Reading a minibinder interface on a putative glycosyltransferase

The surface this binder covers is a patch of helices, strands and loops on a putative glycosyltransferase from Microbacteriaceae, where aromatic and aliphatic side chains lie among polar and basic ones. The binder has two helices and 63 residues. All structures and outcomes here come from computation, and none has been measured.

Target sequence: MSERVGMVVPTIGGRPEYLPLALQSIRDAGKAYVILVGNKGFDASEFLASGLIDKYLDEPEPGLAAKINFGFRALPKDIRFINWLGDDDLLTPGSLTAATERLAQPDEPVLVFGGCEYIDPNGKPIFTNKSGPWAVPLLRVGPQLIPQPGALYRRDAFERVGGLSNKFGWAFDFELFYSLSEIGKAVYIPKVLANFRWHPGSLSVSRRRESVNEASAVRKAHLPKLLRPISELWEWPVRQATYIAGLRVSKKLKK

Starting binder: MSKEESQYQAYNLLGMILAQEMYPKFDKYYERSKKSKKGRIEFALFVIHFLIELRIKFYKIFG

The two are predicted to dock like this:
Amino acid sequence: MSERVGMVVPTIGGRPEYLPLALQSIRDAGKAYVILVGNKGFDASEFLASGLIDKYLDEPEPGLAAKINFGFRALPKDIRFINWLGDDDLLTPGSLTAATERLAQPDEPVLVFGGCEYIDPNGKPIFTNKSGPWAVPLLRVGPQLIPQPGALYRRDAFERVGGLSNKFGWAFDFELFYSLSEIGKAVYIPKVLANFRWHPGSLSVSRRRESVNEASAVRKAHLPKLLRPISELWEWPVRQATYIAGLRVSKKLKK
Amino acid sequence: MSKEESQYQAYNLLGMILAQEMYPKFDKYYERSKKSKKGRIEFALFVIHFLIELRIKFYKIFG
């Protein structure tokens, strides 16, 4: 019996044209037990009848991380490899099989990831994040470059790090991958494993607040207590240089 | 989705785009970092350069 994979798809029901595509992409990507987690009143009957999902759950707790954690807890006990997929994202054909095979190797990585292609609302390619093995050390100092869609990780490692945090709001994928990389090997597959659907209205251009403060807080939370004061020696200067650069760009964009 | 979440996603998106523009150097310095202490120092310096360029581009769009 091959290693069993569990996939959670959280939904609020707002993506009716995308959700069936996301669910079908999982079936085309490989073998998985699929739980759809939504809200009270969502009608999952057609997805159950067609075999696109194995189980539907409603989670009354608000928030994406709550739905994902709830779905993971409901997976059959013999499921060993897990991830979630957004209800508007896709896995590429065969990608889950490839990730499963790498994760099952004797070196026992805790996390496998690959590239991710960004697509527009109509599914048209925008660009490809090929990523790379260097994305792992970058977690400590830079942007989160490990594509969440198409990744696969060990369930026991996920449980060891405490699941997805509600503490950081939007950076829970960053915290997960950071935490996993602290307890085991994260490995890269040089293949595009997923498509991420990018909605232009999802980016805000009206705020210049320290939007990266959440990532800094995650990095500080993982330092030993004795070393936490030292982290400001590099985080603060980086934030100041970033602010100064922003002032220069704002002046130029005025014209 | 909140404005703060959108800016977090934009920072990561720009990082992905810039990393693709610098892809051969990322692979080169990362492979060297596995071989020696000198290689690790070279990779660290390259990452600092990358982070500076990323922050400049991010503020050009959002600053």
């Amino acid at each position: 019996m091959s290693e069993r994979v569990g996939m959670v798809v959280p939904t609020i029901g707002g993506r009716p044209e995308y959700l069936p595509l996301a669910l079908q992409s999982i079936r085309d990507a490989g073998k998985a037990y699929v739980i759809l987690v939504g809200n009270k009143g969502f009608d999952a009957s057609e997805f159950l009848a067609s075999g696109l999902i194995d189980k539907y759950l409603d989670e009354p707790e608000p928030g994406l991380a709550a739905k994902i954690n709830f779905g993971f807890r409901a997976l059959p006990k013999d499921i060993r490899f897990i991830n979630w997929l957004g209800d508007d994202d896709l896995l590429t054909p065969g990608s889950l099989t490839a990730a499963t095979e790498r994760l099952a190797q004797p070196d026992e990585p805790v996390l496998v990831f690959g590239g991710c292609e960004y697509i527009d609302p109509n599914g048209k390619p925008i660009f490809t994040n090929k990523s790379g093995p260097w994305a792992v050390p970058l977690l400590r100092v830079g942007p989160q470059l490990i594509p969440q869609p198409g990744a696969l990780y060990r369930r026991d490692a996920f449980e060891r790090v405490g699941g997805l945090s509600n503490k950081f709001g939007w950076a829970f994928d960053f915290e997960l991958f950071y935490s996993l990389s602290e307890i085991g090997k994260a490995v890269y597959i040089p293949k595009v494993l997923a498509n991420f659907r990018w909605h232009p209205g999802s980016l805000s251009v009206s705020r210049r607040r320290e939007s990266v403060n959440e990532a800094s807080a995650v990095r500080k939370a993982h330092l030993p207590k004795l070393l936490r004061p030292i982290s400001e020696l590099w985080e603060w200067p980086v934030r100041q240089a970033t602010y100064i650069a922003g002032l220069r760009v704002s002046k130029k964009l005025k014209k | 989705m909140s404005k703060e979440e959108s800016q977090y996603q934009a920072y990561n998106l720009l990082g992905m785009i810039l990393a693709q523009e610098m892809y051969p150097k990322f692979d080169k310095y990362y492979e060297r970092s596995k071989k020696s202490k000198k290689g690790r120092i070279e990779f660290a310096l390259f990452v600092i350069h990358f982070l500076i360029e990323l922050r400049i581009k991010f503020y050009k769009i959002f600053g």

Each variant is made from the running best and compared with it, beginning with the starting binder. Mutations always refer to the binder.

1. What do Q20Y and F43M do, one in each helix? Result: Computed binding goes down sharply. Binder Gln20 hydrogen-bonds to the target's Asn129 and Lys130 backbone, whereas tyrosine only grazes target Phe127 and Thr128. Binder Phe43 rests on target Trp134 and Pro137, but methionine hardly reaches Trp134. The binder shifts, and either loss could be responsible.

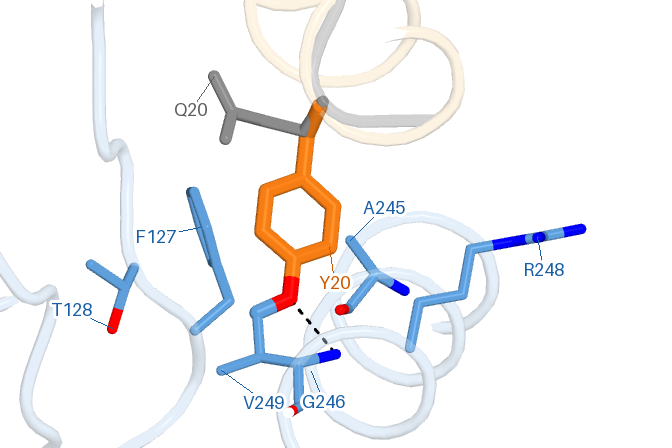
Q20Y near target Phe127 and Thr128, with the old binder laid onto the new pose, the old side chain gray, the new one orange and target residues blue. Only one of the repeated predictions is pictured each time, with dashes for its possible hydrogen bonds; some don't hold up in repeat predictions, and the text doesn't count them.

2. How does a variant with N12D, Y30E, F43W and L51V fare? Result: It comes out far behind in the prediction, with no reliable placement on the target. The original Asn12 hydrogen-bonds to the backbone of target Gln144, while binder Tyr30, Phe43 and Leu51 cover the target helix bearing Trp134, Pro137 and Val141. Disturbing polar and hydrophobic contacts together may be too much.

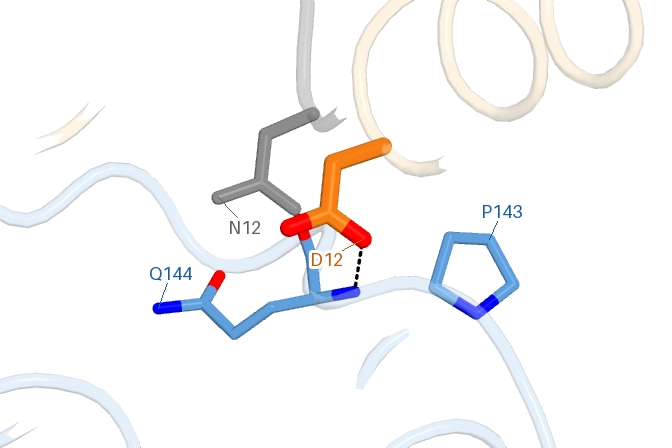
N12D beside target Pro143 and Gln144.

3. What follows from S6D, M16Y, Y23E and Y59F? Result: Computed binding goes down. Binder Tyr16 retains methionine's contacts and adds a hydrogen bond to the target's Gln144 backbone. However, binder Glu23 keeps only target Lys130, giving up tyrosine's contact with Trp134 and its bond to the Ser131 backbone. Binder positions 6 and 59 also lose their hold on target Ser204 and Gly246, respectively. The losses apparently outweigh the gain.

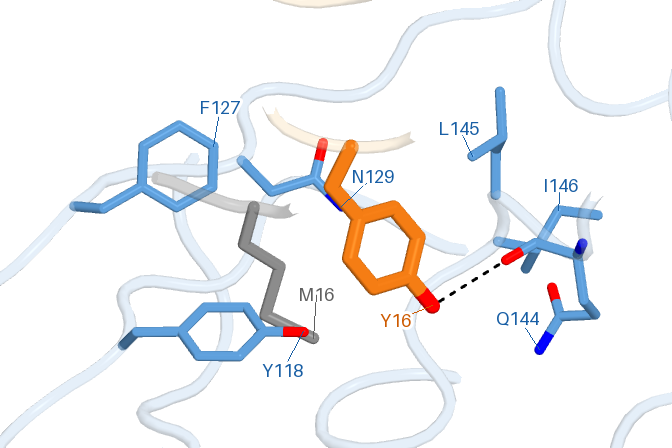
M16Y among target Tyr118, Phe127, Asn129, Gln144 and Leu145.

4. Where do E5V and L51W leave the design? Result: It comes out behind in the prediction. Binder residue 5 moves from target Trp170 to Trp198 and Leu203, gaining backbone hydrogen bonds. Tryptophan at 51 only brushes target Val141, which leucine packs against, so the ring may be too bulky. In the shifted pose, binder Met16 also leaves target Phe127.

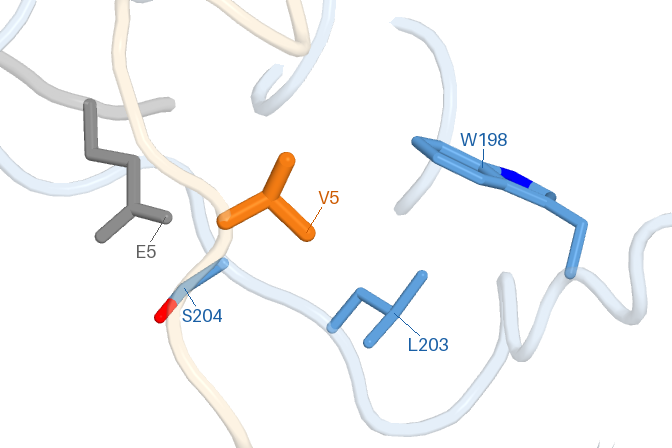
E5V near target Trp198, Leu203 and Ser204, with the old binder laid onto the new pose.

5. What happens with E5Y and Y59F? Result: Computed binding stays about level. Binder Tyr5 trades target Trp170 for Phe196, Trp198, His199 and Leu203, and hydrogen-bonds to the backbone there. Binder residue 59 loses target Gly246. The extra contacts near the binder's N-terminus bring no net benefit, and the starting binder remains the running best.

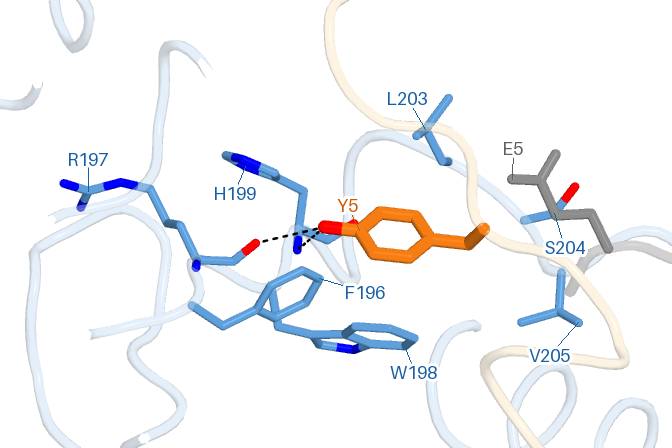
E5Y near target Phe196, Trp198, His199 and Leu203, with the old binder laid onto the new pose.

6. How does the design respond to K25E in the first helix and H49K in the second? Result: Computed binding goes up, and both mutations are carried forward. Neither position touches the target steadily, before or after. The pose adjusts, with binder Phe62 gaining target Ala245 and binder Tyr11 losing target Val212, but the contacts do not explain the improvement.

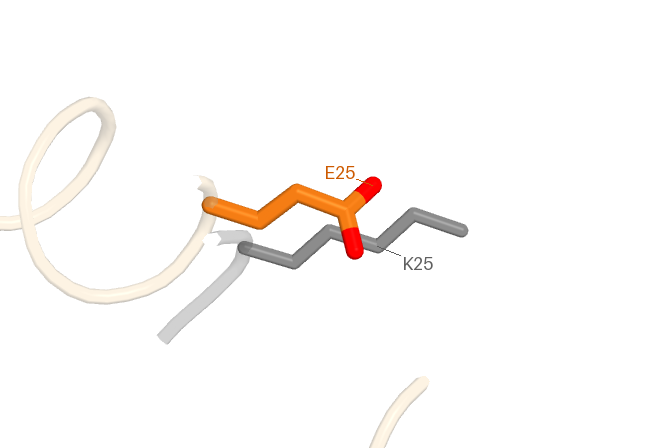
K25E, with no target residue near enough to be drawn.

7. What is the effect of E4D, N12P, I61D and F62M? Result: The variant falls far behind in the prediction. Binder Pro12 still touches target Gln144 but loses the hydrogen bond, and proline tends to distort a helix. Binder Asp61 scarcely reaches target Arg248, on which isoleucine packs, and binder Met62 keeps only target Ile244. Position 4 loses contacts that were already faint.

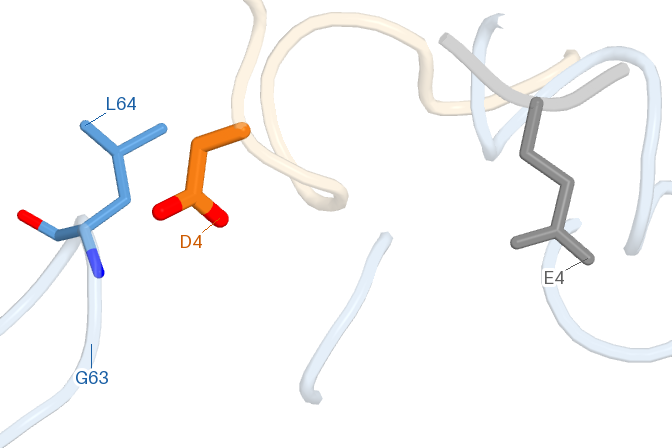
E4D near target Gly63 and Leu64, with the old binder laid onto the new pose.

8. How do E5L, G15M, Q20R and K60E perform together? Result: Computed binding drops steeply. Binder Arg20 merely grazes the target where glutamine packs on Phe127, Asn129 and Lys130. Binder Met15 presses on target Pro143, perhaps crowding a spot that glycine leaves open, and binder Ala19 comes off target Trp134. Binder Leu5 finds target Phe196 and Trp198, while position 60 stays out of contact.

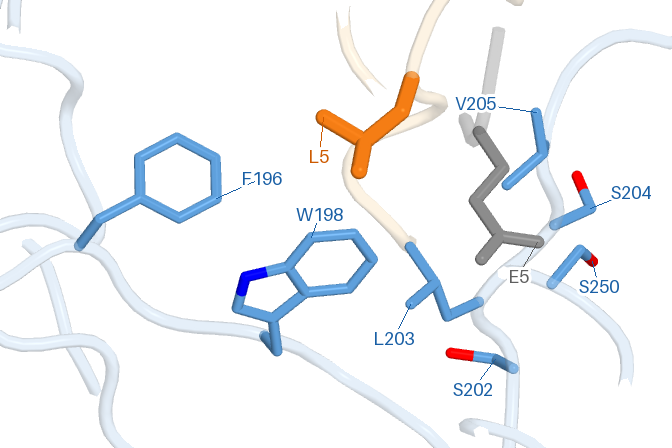
E5L near target Phe196, Trp198 and Ser204.

9. What comes of E5R, N12Q, Q20E and Y30A? Result: Computed binding goes down a long way, and no dependable pose emerges. N12Q lengthens the amide that bonds to target Gln144, Q20E puts a charge against target Phe127 and Asn129, and Y30A removes a ring from target Pro133 and Trp134. Binder Glu5 had touched target Leu203. No single mutation can be blamed.

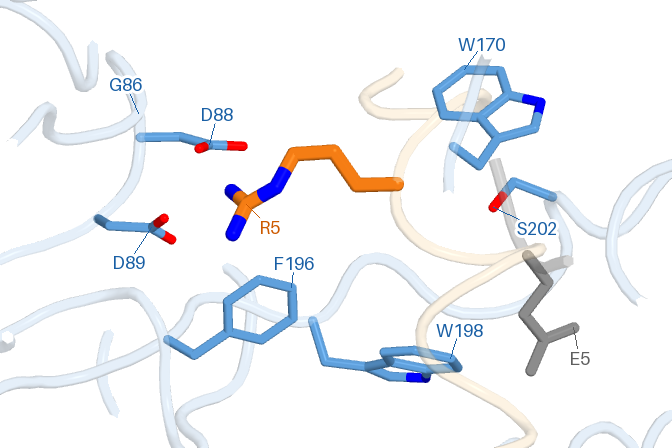
E5R near target Asp88, Trp170 and Trp198, with the variant laid onto the earlier design's pose.

10. What about the first-helix pair Y8Q and F26W? Result: It comes out well behind in the prediction, by a large margin. Binder Tyr8 packs against target Phe174, Ser211 and Ala215, whereas glutamine finds no steady partner. Binder Trp26 retains target Trp134 and Leu138, but the pose moves and the second helix loses contacts with target Ala241 and Ala245. The missing ring at 8 or the larger one at 26 could be the cause.

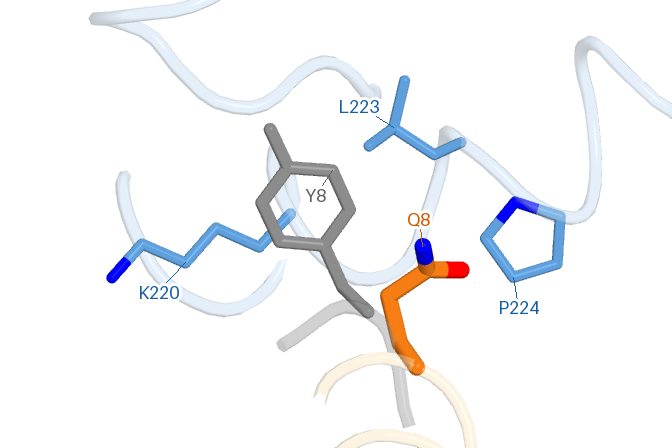
Y8Q near target Lys220, Leu223 and Pro224, with the old binder laid onto the new pose.

11. How does the combination E5H, Q7F, Y23D and F62D do? Result: Computed binding falls heavily, and the binder cannot be placed with confidence. Short, charged aspartates replace rings that lie on target Trp134 (from position 23) and target Ile244 and Ala245 (from 62), probably a poor match for those nonpolar surfaces. Binder Gln7, bonded to the backbone of target Arg208 and Arg209, and binder Glu5, on target Leu203, are replaced too.

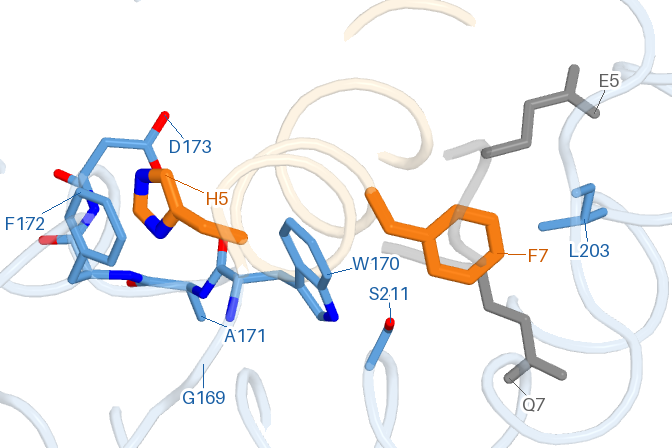
Q7F and E5H near target Trp170, Asp173 and Leu203, with the variant laid onto the earlier design's pose.

12. What changes with N12M and F62Y? Result: Computed binding goes down. Binder Tyr62 keeps phenylalanine's contacts with target Ile244, Ala245 and Arg248 and adds a hydrogen bond to the Ile244 backbone. Binder Met12 touches target Pro143 and Gln144 but cannot make asparagine's hydrogen bond. That loss is the likelier cause, though it is not isolated.

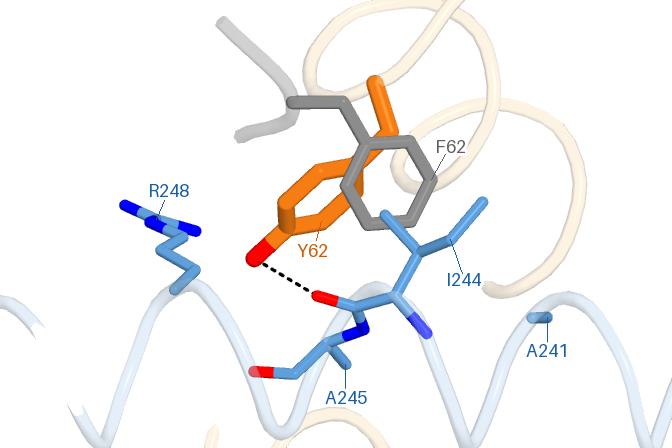
F62Y beside target Ile244, Ala245 and Arg248.

13. Where does a variant with Q7L, Y23K, Y59K and I61E land? Result: It comes out ahead in the prediction, and all four mutations are carried forward. Binder Glu61 trades isoleucine's packing on target Arg248 for a backbone hydrogen bond to it and a salt bridge with target Lys252. Binder Lys23 preserves tyrosine's contacts with target Lys130, Ser131 and Trp134, plausibly helped by its long aliphatic stem. Binder Leu7 gives up glutamine's hydrogen bonds and packs on target Arg208 and Gly246, while position 59 remains out of contact. Credit cannot be divided among them.

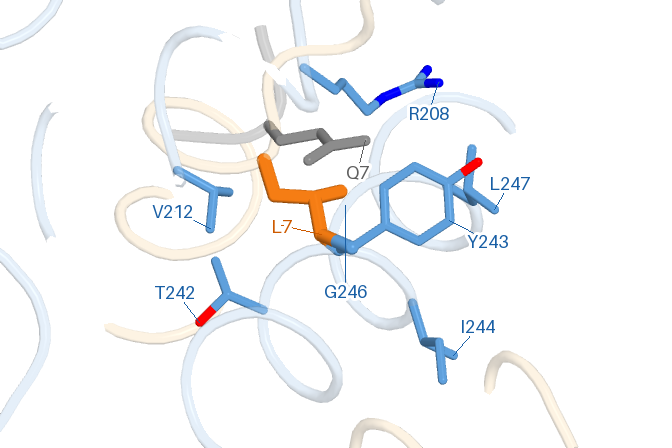
Q7L near target Arg208, Tyr243 and Gly246.

14. What do the substitutions Q20T and F26Y bring? Result: Computed binding goes down sharply, leaving no trustworthy pose. Threonine is probably too short to reproduce binder Gln20's bond to the target's Lys130 backbone. Tyrosine adds a hydroxyl where binder Phe26 meets the largely nonpolar target Trp134 and Leu138. Either could unsettle the fit.

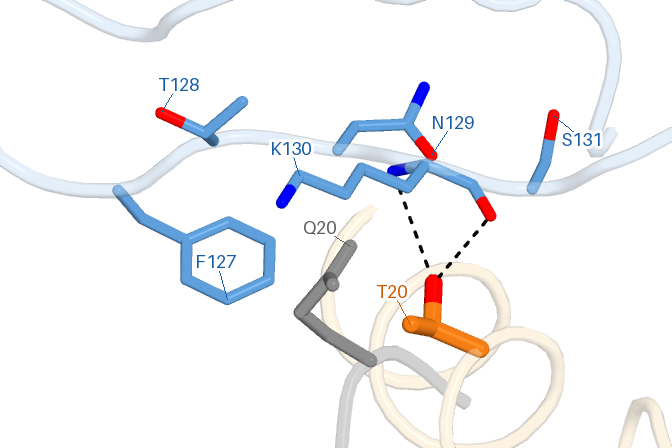
Q20T beside target Phe127, Asn129 and Lys130.

15. How do L45K and E61I, both in the second helix, compare? Result: The prediction is essentially a tie, and neither is kept. Position 45 has no steady contact either way. Binder Ile61 packs on target Arg248 again and forfeits the salt bridge to target Lys252, which suggests that the bridge is dispensable.

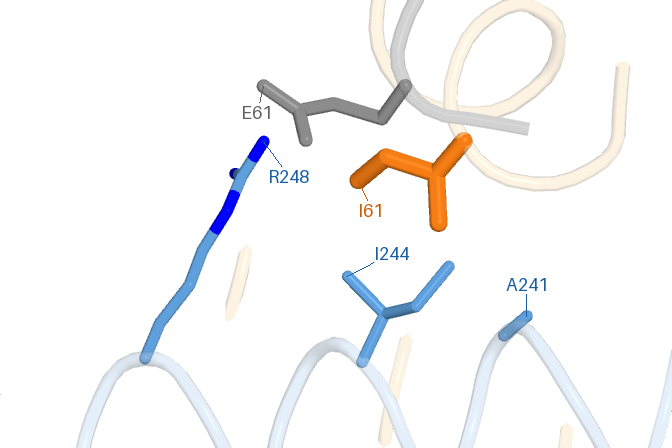
E61I near target Ile244 and Arg248, with the old binder laid onto the new pose.

16. What happens at the binder's C-terminus with F62M and G63V? Result: Computed binding hardly moves, and the running best stands. Binder Met62 holds target Ile244 but releases Ala245, Arg248 and Val249, and position 63 loses a faint touch on target Arg248. This tolerance suggests that F62M was not the main trouble in variant 7.

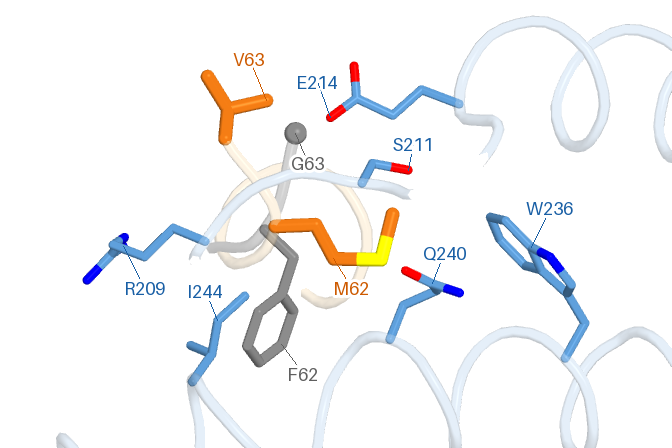
F62M and G63V near target Trp236, Gln240 and Ile244, with the old binder laid onto the new pose.

17. How does the set E5R, L14H, L51F and E61M turn out? Result: It comes out behind in the prediction. Binder Arg5, previously a free glutamate, reaches target Trp198 and His199, binder His14 meets target Val249, and binder Met61 swaps the salt bridge for packing on target Arg248. Binder Phe51 spreads from target Val141 to Gly142 and Pro143, while binder Leu54 loses Pro143. The larger ring may displace its neighbour.

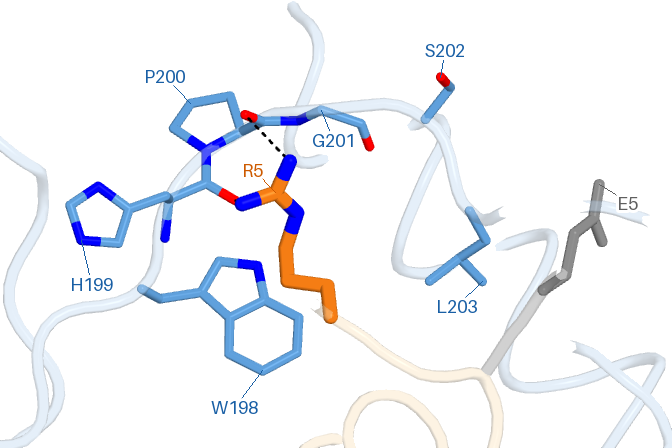
E5R near target Trp198, His199 and Leu203, with the old binder laid onto the new pose.

18. What is the outcome of G15E and A19I, a helical turn apart? Result: Computed binding drops markedly, a large loss. Both side chains add contact, binder Glu15 with target Pro143 and binder Ile19 with target Leu145 as well as Trp134. Yet binder Tyr11 leaves target Pro143, and binder Asn12 loses target Gln144 entirely. The added bulk probably props the helix away from this loop.

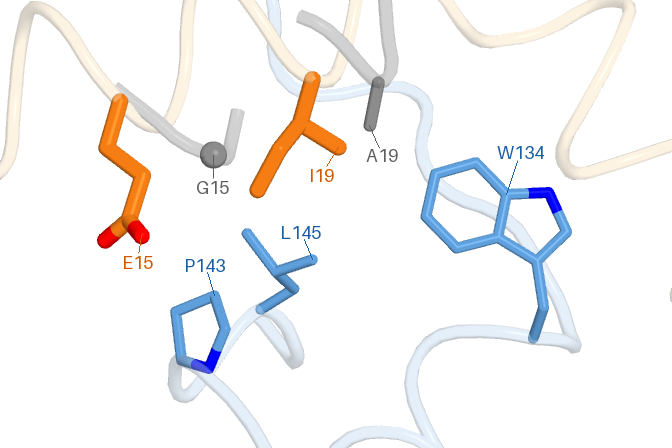
G15E and A19I beside target Trp134, Pro143 and Leu145.

The overall best is variant 13, which carries Q7L, Y23K, K25E, H49K, Y59K and I61E. Its modelled interface is confident, and it comes out far ahead of the starting binder in the prediction.

Final binder: MSKEESLYQAYNLLGMILAQEMKPEFDKYYERSKKSKKGRIEFALFVIKFLIELRIKFKKEFG

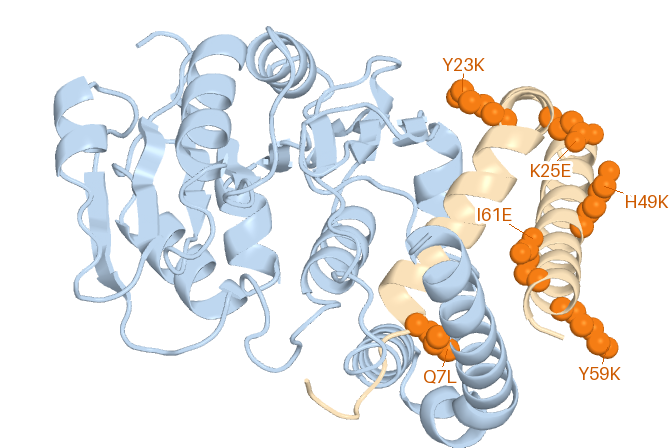
The whole final complex, with the target pale blue, the binder pale orange and side chains that differ from the start shown as orange spheres.

What does this target want from a binder? Since mutations always came in groups, each preference is an inference. The predictions favor amides at binder positions 12 and 20, with Asn12 bonding to the target's Gln144 backbone and Gln20 to its Lys130 backbone. Every variant replacing either falls behind. Between them, small residues such as binder Gly15 and Ala19 appear to let the helix sit close, while binder Met16 lies on target Tyr118, Phe127 and Leu145.

The predictions also favor nonpolar cover for the target helix bearing Trp134, Pro137, Leu138 and Val141, supplied by binder Phe26, Tyr30, Phe43 and Leu51. Binder position 23 accepts tyrosine or lysine, both of which reach target Trp134, and position 8 seems to suit an aromatic ring. The ends are more forgiving, with glutamate or isoleucine serving at 61, phenylalanine or methionine at 62, and extra contacts at 5 bringing no evident gain. On this computed evidence, avoid bulk at 15 and 19, acids at 23, larger rings at 26 and aromatics at 51.